# Antibody replacements against pneumococcal holo-[acyl-carrier-protein] synthase

The target is holo-[acyl-carrier-protein] synthase from Streptococcus pneumoniae serotype 4.

Target sequence: MIVGHGIDIEELASIESAVTRHEGFAKRVLTAQEMERFTSLKGRRQIEYLAGRWSAKEAFSKAMGTGISKLGFQDLEVLNNERGAPYFSQAPFSGKIWLSISHTDQFVTASVILEENHES

Starting Fv, numbered sequentially along each chain: VH: EVQLVQSGAEVKKPGSSVKVSCKASGYTFTIYAISWVRQAPGQGLEWMGEIDPEIGKAYYAQKFQGRVTITADESTSTAYMELSSLRSEDTAVYYCARQGPGNSGVAYWGQGTLVTVSS VL: NFMLTQPHSVSESPGKTVTISCTRSSGSIERNGVQWYQQRPGSAPTTVIYRNTERPSGVPDRFSGSIDSSSNSASLTISGLKTEDEADYYCQSIEFDTNDTVFGGGTKLTVL

Modelled complex:
Amino acid sequence: MIVGHGIDIEELASIESAVTRHEGFAKRVLTAQEMERFTSLKGRRQIEYLAGRWSAKEAFSKAMGTGISKLGFQDLEVLNNERGAPYFSQAPFSGKIWLSISHTDQFVTASVILEENHES
Amino acid sequence: EVQLVQSGAEVKKPGSSVKVSCKASGYTFTIYAISWVRQAPGQGLEWMGEIDPEIGKAYYAQKFQGRVTITADESTSTAYMELSSLRSEDTAVYYCARQGPGNSGVAYWGQGTLVTVSS
Amino acid sequence: NFMLTQPHSVSESPGKTVTISCTRSSGSIERNGVQWYQQRPGSAPTTVIYRNTERPSGVPDRFSGSIDSSSNSASLTISGLKTEDEADYYCQSIEFDTNDTVFGGGTKLTVL
Repeated sequence: MIVGHGIDIEELASIESAVTRHEGFAKRVLTAQEMERFTSLKGRRQIEYLAGRWSAKEAFSKAMGTGISKLGFQDLEVLNNERGAPYFSQAPFSGKIWLSISHTDQFVTASVILEENHES
Repeated sequence: EVQLVQSGAEVKKPGSSVKVSCKASGYTFTIYAISWVRQAPGQGLEWMGEIDPEIGKAYYAQKFQGRVTITADESTSTAYMELSSLRSEDTAVYYCARQGPGNSGVAYWGQGTLVTVSS
Repeated sequence: NFMLTQPHSVSESPGKTVTISCTRSSGSIERNGVQWYQQRPGSAPTTVIYRNTERPSGVPDRFSGSIDSSSNSASLTISGLKTEDEADYYCQSIEFDTNDTVFGGGTKLTVL
């Protein structure tokens, strides 16, 4: 049963500006493992990666109904599986988490669906 | 310990090809791109291209487009650079480098592979 | 494409401070990013600065990087010069959208 849905859309320029103006922005958003991939990237690819993780974590918080205001970014981790698809490797939800991330040259969007195996 | 270990020196004739390997160890291979940079005797550094193993995509400098092929084998954690139609001007030391220092903050370069092209 | 221009050589005495410049011909050097590499004779290059100002672990804090957006240039500053700092230094930048990568011509640092 679906128990939550959240979406988020972000401008890449806004994420680039946040990284430029705020030294610790990426470190607050990304876990240690995500940060490792982030520091390995450069140019547009680096900003797209960060924007995707930000958007996924925002979408998750919306799906939970809590918002990200509690600074829960470090409680969430998004990795890629062997097919290259993003997934939450770490999140405070025990059911299934469905994640999709898409981008253009200007925007990133993420969609999160939360599913429980049964009604409690 | 992170290491990038390259294949040994090669002597090649004009018109042939060379394939240099770069075996990575001590980290998750797919997280980091591997760049290839060459240096002719007495000259500066020249970027040839890179591969991102996570997405399986290679990027090439325009100067080398059509002559260079960069690949990666995840199962052996090894990147390869192949340069075809060799000329004497291709005599250089060829380096692989892991892009970005990552969370550890340490940057890594291979030891270099001398390729000599002579008739 | 763009070019990165460095002085051919610089020299300074031990204990002093030297600055090596790197000027980008087009496109914002700050946005596109700058790395700095040190190469001692007979050795592979090592990274001393990445992402404009960051030092990899193991690089002394007497190495610093900076950006001057008004001149579209980057600088590598080495304070407390040691004889071991005598090396060639290269800046490197990219095209943001394509990751096309360019090295500067290199600067020979002599410590006298």

Every verdict on binding comes from evaluating predicted structures, so neither structures nor outcomes are measured.

## 1. VH 31 and 59, VL 97

The first mutant changes VH isoleucine 31 to tryptophan, VH tyrosine 59 to glutamine and VL aspartate 97 to tyrosine. Predicted affinity decreases sharply against the starting design, which remains the reference.

Originally, VH Ile31 rests against target Glu36 and Arg37, VH Tyr59 hydrogen-bonds to target Arg45, and VL Asp97 pairs with target Arg44. The mutant cannot be placed reliably on the target, and we cannot assign blame among the three.

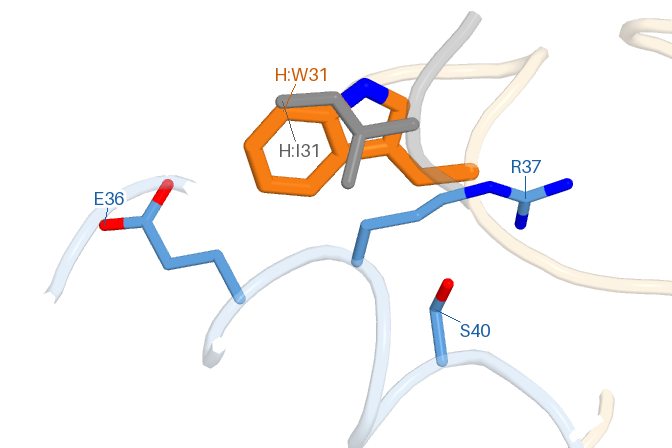
VH isoleucine 31 to tryptophan near target Glu36, Arg37 and Ser40, with the old side chain gray, the new one orange and target residues blue. Only one of the repeated predictions is pictured each time, with dashes for its possible hydrogen bonds; the text goes by what most predictions agree on, which may be fewer bonds.

## 2. VH 101

Changing VH proline 101 to glycine in CDR-H3 is predicted to be beneficial, and this mutant becomes the reference.

The proline has no persistent target contact, and the glycine only grazes target Thr39. So small a contact explains little; removing the ring may let the loop settle more comfortably.

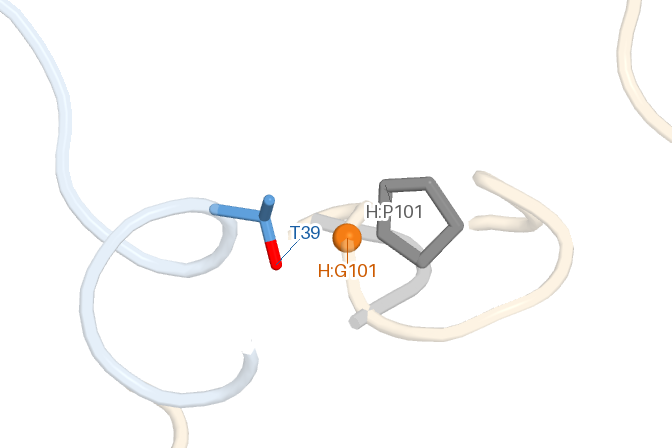
VH proline 101 to glycine beside target Thr39.

## 3. VH 99 and 101, VL 96

Here we have VH glutamine 99 to glycine, VH glycine 101 to histidine and VL phenylalanine 96 to tyrosine. The set is predicted to destabilize the complex greatly and is dropped.

VH Gly99 gives up a faint contact with target Lys42, while VH His101 hydrogen-bonds to target Thr39. VL Tyr96 hydrogen-bonds to target Glu16 but loses the phenylalanine's packing against that residue and target Ile47. The new polar contacts apparently fail to offset the disturbance.

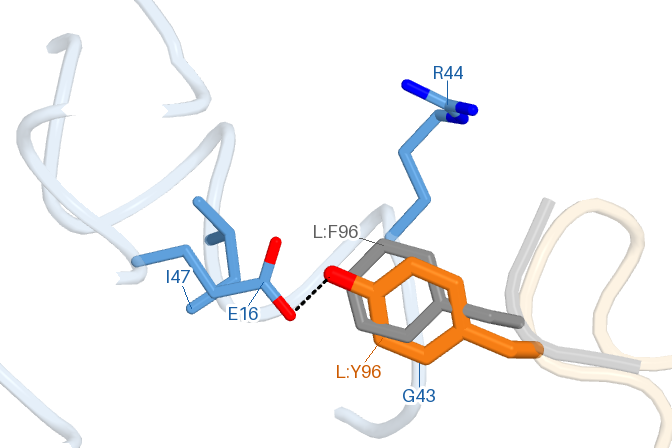
VL phenylalanine 96 to tyrosine among target Glu16, Gly43, Arg44 and Ile47.

## 4. VH 54, VL 97 and 99

Together, VH glutamate 54 to histidine, VL aspartate 97 to tyrosine and VL asparagine 99 to glutamine are expected to hurt, so the reference stands.

VH His54 stays against target Arg37 but loses target Asn80, and VL Gln99 gains a hydrogen bond to target Arg45. VL Tyr97 still lies against target Arg44 but cannot form the aspartate's salt bridge, a plausible cost that this mutant does not isolate.

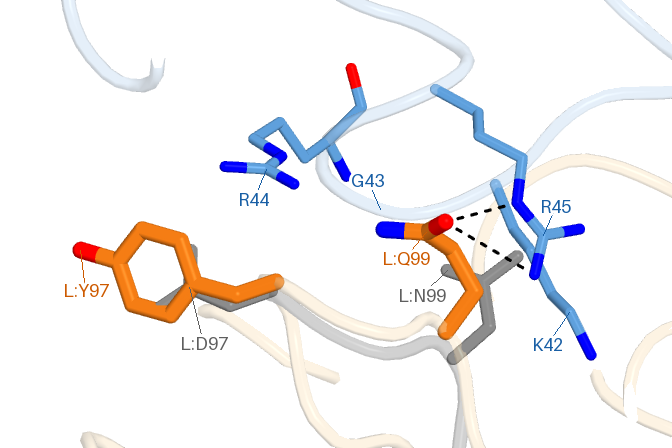
VL asparagine 99 to glutamine and aspartate 97 to tyrosine along target Lys42 through Arg45.

## 5. VH 31, VL 99

This mutant pairs VH isoleucine 31 to asparagine with VL asparagine 99 to glutamine. It is predicted to be strongly deleterious and is set aside.

No dependable binding geometry emerges. Both mutants that alter VH Ile31 have ended this way, suggesting that its fit against the target helix at Glu36 and Arg37 matters, although neither changes it alone.

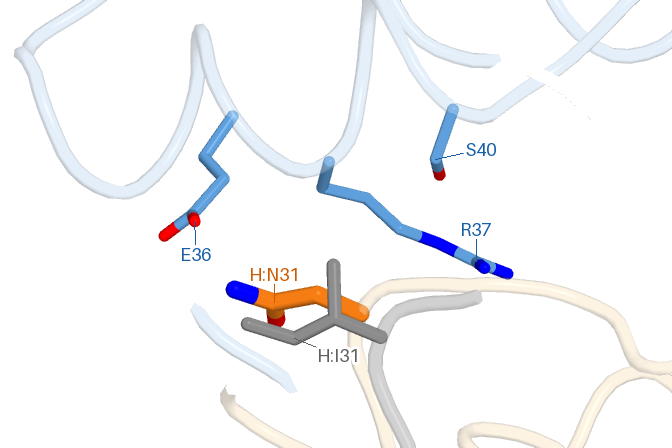
VH isoleucine 31 to asparagine near target Glu36, Arg37 and Ser40.

## 6. VH 99 and 101, VL 95

The replacements are VH glutamine 99 to glycine, VH glycine 101 to glutamine and VL glutamate 95 to aspartate. The result is predicted to be neutral, and none is kept.

VH Gln101 leans on target Thr39 and neighboring VH Gly102 pairs with the target backbone, while VH Gly99 and VL Asp95 make no lasting contact. Losing the bonds from VH Tyr32 to target Glu36 and VH Glu50 to target Arg45 may cancel the gains.

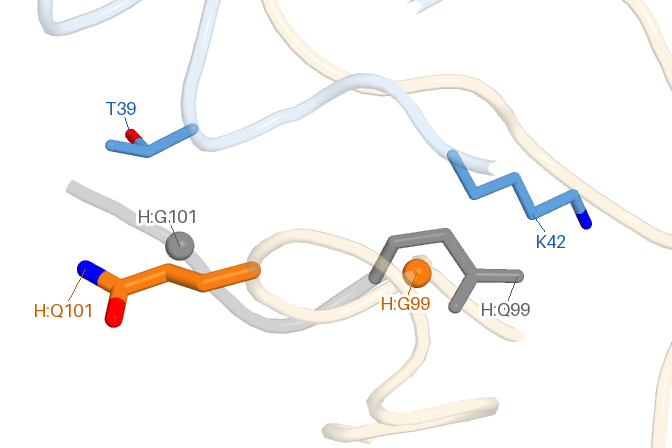
VH glycine 101 to glutamine and glutamine 99 to glycine near target Thr39 and Lys42.

## 7. VH 99, VL 94 and 99

With VH glutamine 99 to asparagine, VL isoleucine 94 to tyrosine and VL asparagine 99 to aspartate, predicted affinity decreases. The reference is unchanged.

VL Asp99 gains a salt bridge to target Arg45, and VH Asn99 makes only glancing contacts. VL Tyr94 meets target Lys42 as the isoleucine does, but nearby VL Phe96 loses target Ile47. The bulkier ring may nudge CDR-L3, though the contacts do not settle the cause.

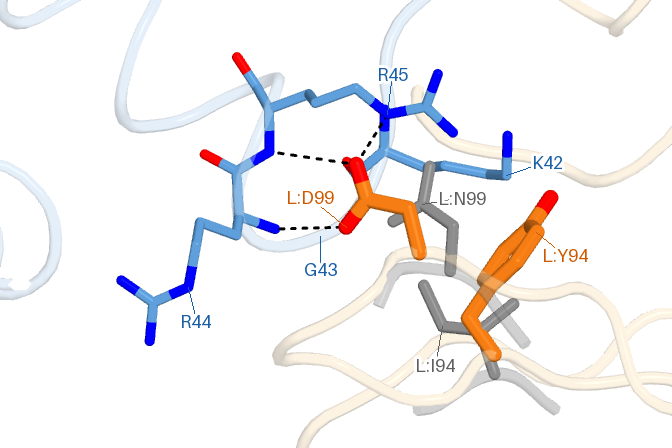
VL asparagine 99 to aspartate and isoleucine 94 to tyrosine beside target Lys42 through Arg45.

## 8. VL 51, 94 and 96

All three replacements fall in VL: arginine 51 to asparagine, isoleucine 94 to glutamine and phenylalanine 96 to tryptophan. They are predicted to destabilize the complex and are discarded.

VL Asn51 loses a marginal contact with target Thr39, while VL Gln94 and Trp96 retain their predecessors' partners. Such similar contacts leave the decline unexplained.

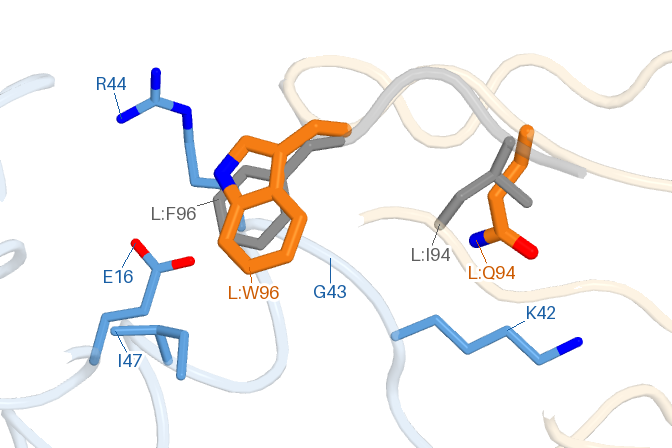
VL phenylalanine 96 to tryptophan and isoleucine 94 to glutamine with target Glu16, Lys42, Arg44 and Ile47.

## 9. VL 51

On its own, VL arginine 51 to serine leaves predicted affinity about the same and is not adopted.

The short serine no longer reaches target Thr39, so this light touch from CDR-L2 appears dispensable.

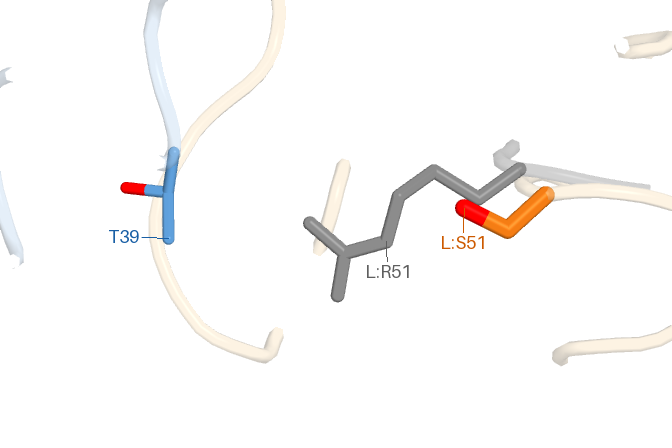
VL arginine 51 to serine near target Thr39.

## 10. VL 54

Also in CDR-L2, VL glutamate 54 to asparagine is predicted to be deleterious, and the reference holds.

Neither side chain contacts the target consistently. Elsewhere, VL Asp97 loses its salt bridge to target Arg44, which could account for the outcome, but how the replacement would cause this is unclear.

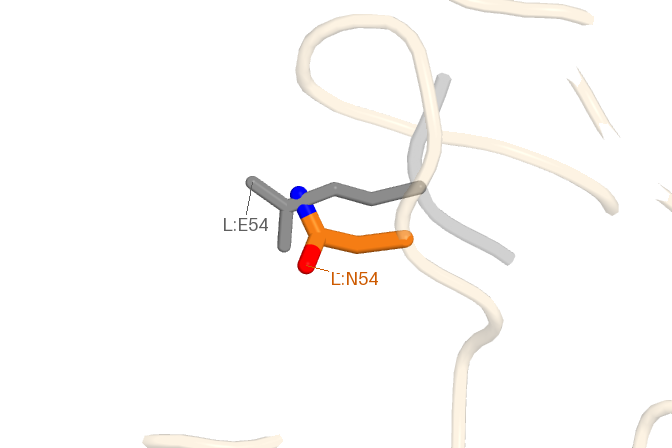
VL glutamate 54 to asparagine, with no target residue close enough to draw.

## 11. VH 54 and 56, VL 101

Next come VH glutamate 54 to glutamine, VH glycine 56 to arginine and VL threonine 101 to valine. Predicted affinity increases, and all three enter the reference.

VH Gln54 preserves the packing against target Arg37 and Asn80 and adds a hydrogen bond to that arginine. The long VH Arg56 side chain reaches the backbone of target Glu82, where glycine offered nothing. VL Val101 only skims target Lys42, like the threonine. The contacts point to CDR-H2, but credit belongs to the set.

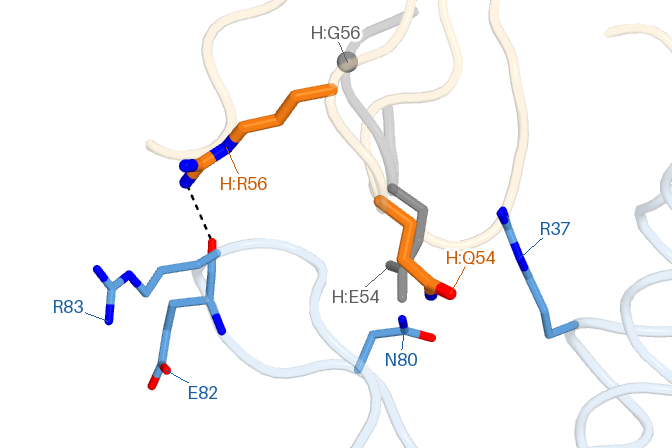
VH glutamate 54 to glutamine and glycine 56 to arginine with target Arg37, Asn80, Glu82 and Arg83.

## 12. VH 33, VL 99

Combining VH alanine 33 to isoleucine with VL asparagine 99 to aspartate is predicted to stabilize the complex. Both are carried forward in the new reference.

Unlike the alanine, VH Ile33 engages the target, making a hydrophobic contact with its Leu41 and a backbone hydrogen bond to its Ser40. VL Asp99 trades contacts with target Lys42 for a salt bridge to target Arg45. Both make chemical sense, but the same aspartate appears in mutant 7, so it does not guarantee a gain.

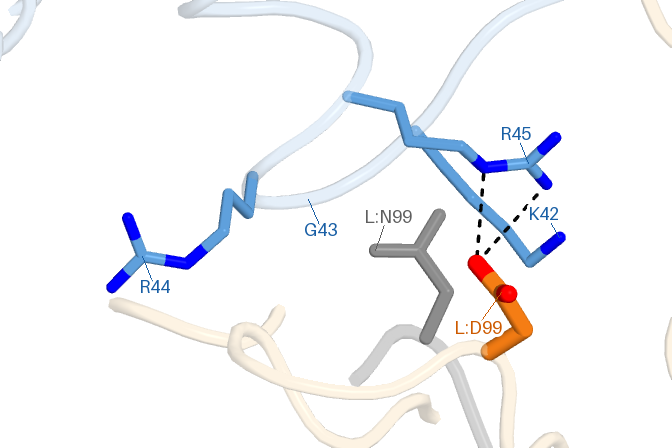
VL asparagine 99 to aspartate beside target Lys42 through Arg45.

## 13. VH 54, VL 96

This mutant changes VH glutamine 54 to proline and VL phenylalanine 96 to glutamine. The pair is expected to hurt badly and is not retained.

VH Pro54 keeps the packing but loses the hydrogen bond to target Arg37, and may strain CDR-H2. VL Gln96 reduces the ring's broad contact to a brush with target Arg44. The salt bridges from VH Glu50 to target Lys42 and VL Asp97 to target Arg44 also disappear, suggesting wider disruption.

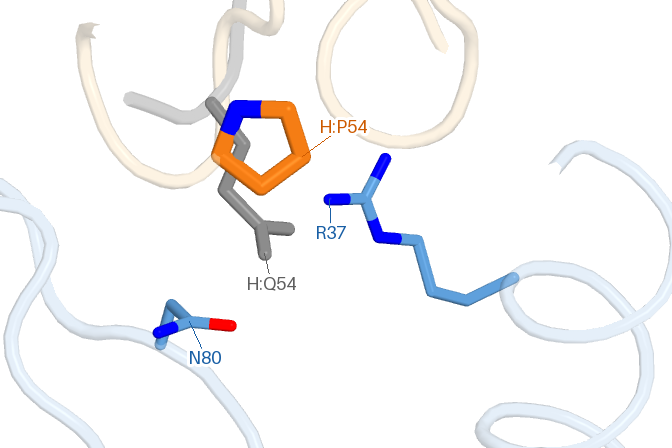
VH glutamine 54 to proline against target Arg37 and Asn80.

## 14. VH 32, VL 96

VH tyrosine 32 to histidine with VL phenylalanine 96 to threonine is predicted to be neutral, leaving the reference in place.

VH His32 reproduces the tyrosine's contacts with target Glu36 and Ser40. VL Thr96 lets go of the target, so the phenyl ring seems less essential than its contacts imply. New hydrogen bonds from VH Arg56 and Asn103 may compensate.

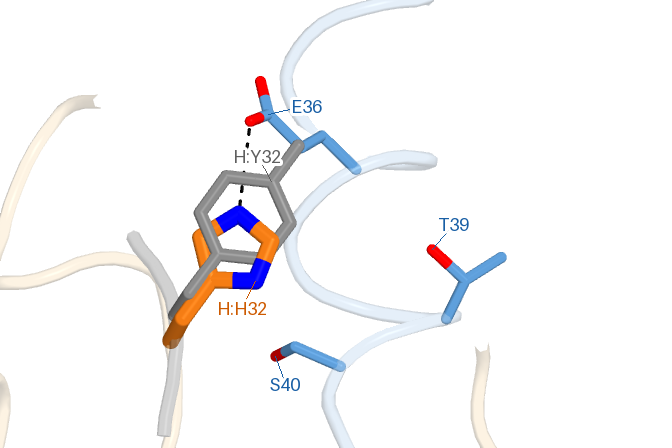
VH tyrosine 32 to histidine near target Glu36, Thr39 and Ser40.

## 15. VH 52 and 55, VL 94

The replacements are VH aspartate 52 to glutamate, VH isoleucine 55 to glutamine and VL isoleucine 94 to glutamate. Predicted affinity decreases steeply, and the mutant is dropped.

VH Glu52 now bridges to target Arg45 as well as Arg37, and VH Gln55 hydrogen-bonds to the backbone of target Gly84. VL Glu94 lies against target Lys42 without forming a salt bridge, while VH Glu50 loses its bridge to that lysine and VH Gln54 its hydrogen bond to target Arg37. Crowded carboxylates may upset the existing network.

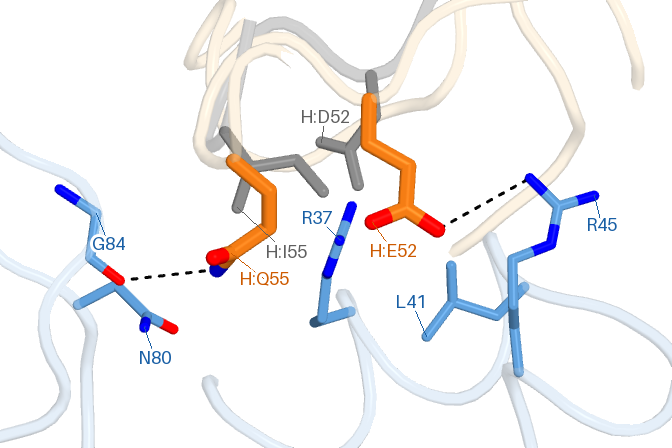
VH aspartate 52 to glutamate and isoleucine 55 to glutamine with target Arg37, Arg45 and Gly84.

## The final design and what the target wants

Mutant 12 is the best overall, with predicted binding far better than the starting design's. In VH it carries alanine 33 to isoleucine, glutamate 54 to glutamine, glycine 56 to arginine and proline 101 to glycine; in VL, asparagine 99 to aspartate and threonine 101 to valine.

Final Fv: VH: EVQLVQSGAEVKKPGSSVKVSCKASGYTFTIYIISWVRQAPGQGLEWMGEIDPQIRKAYYAQKFQGRVTITADESTSTAYMELSSLRSEDTAVYYCARQGGGNSGVAYWGQGTLVTVSS VL: NFMLTQPHSVSESPGKTVTISCTRSSGSIERNGVQWYQQRPGSAPTTVIYRNTERPSGVPDRFSGSIDSSSNSASLTISGLKTEDEADYYCQSIEFDTDDVVFGGGTKLTVL

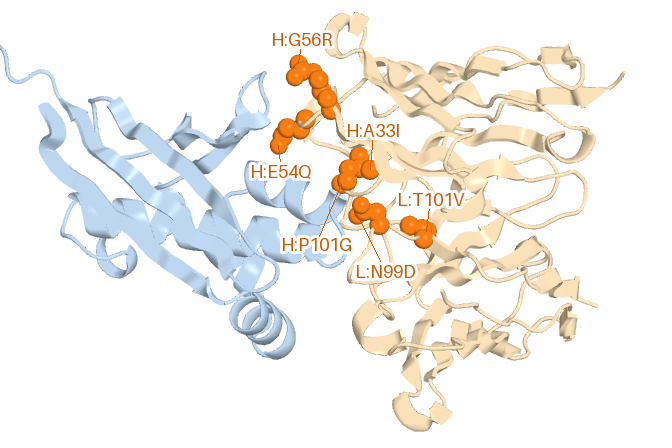
The whole final complex, with the target pale blue, the binder pale orange and side chains that differ from the start as orange spheres.

The predictions favor well-placed acids facing the target's basic patch: VH Glu50 for target Lys42 and Arg45, VH Asp52 for target Arg37, VL Asp97 for target Arg44 and VL Asp99 for target Arg45. Along target Glu36 to Leu41, they favor isoleucines at VH 31 and 33 flanking a hydrogen-bonding ring at VH 32. Glutamine at VH 54 and arginine at VH 56 supply hydrogen bonds to target Arg37 and the Glu82 backbone. Glycine in place of proline at VH 101 is the only replacement predicted to help in isolation.

The predictions argue against replacing VH Ile31, removing the charge at VL 97, or making VL 94 bulky or polar, although all that evidence comes from combinations. Phenylalanine remains a sound choice at VL 96, with threonine tolerated in one setting. Above all, they favor preserving the salt bridges to target Lys42 and Arg44, whose loss repeatedly accompanies lower predicted affinity even when new hydrogen bonds appear.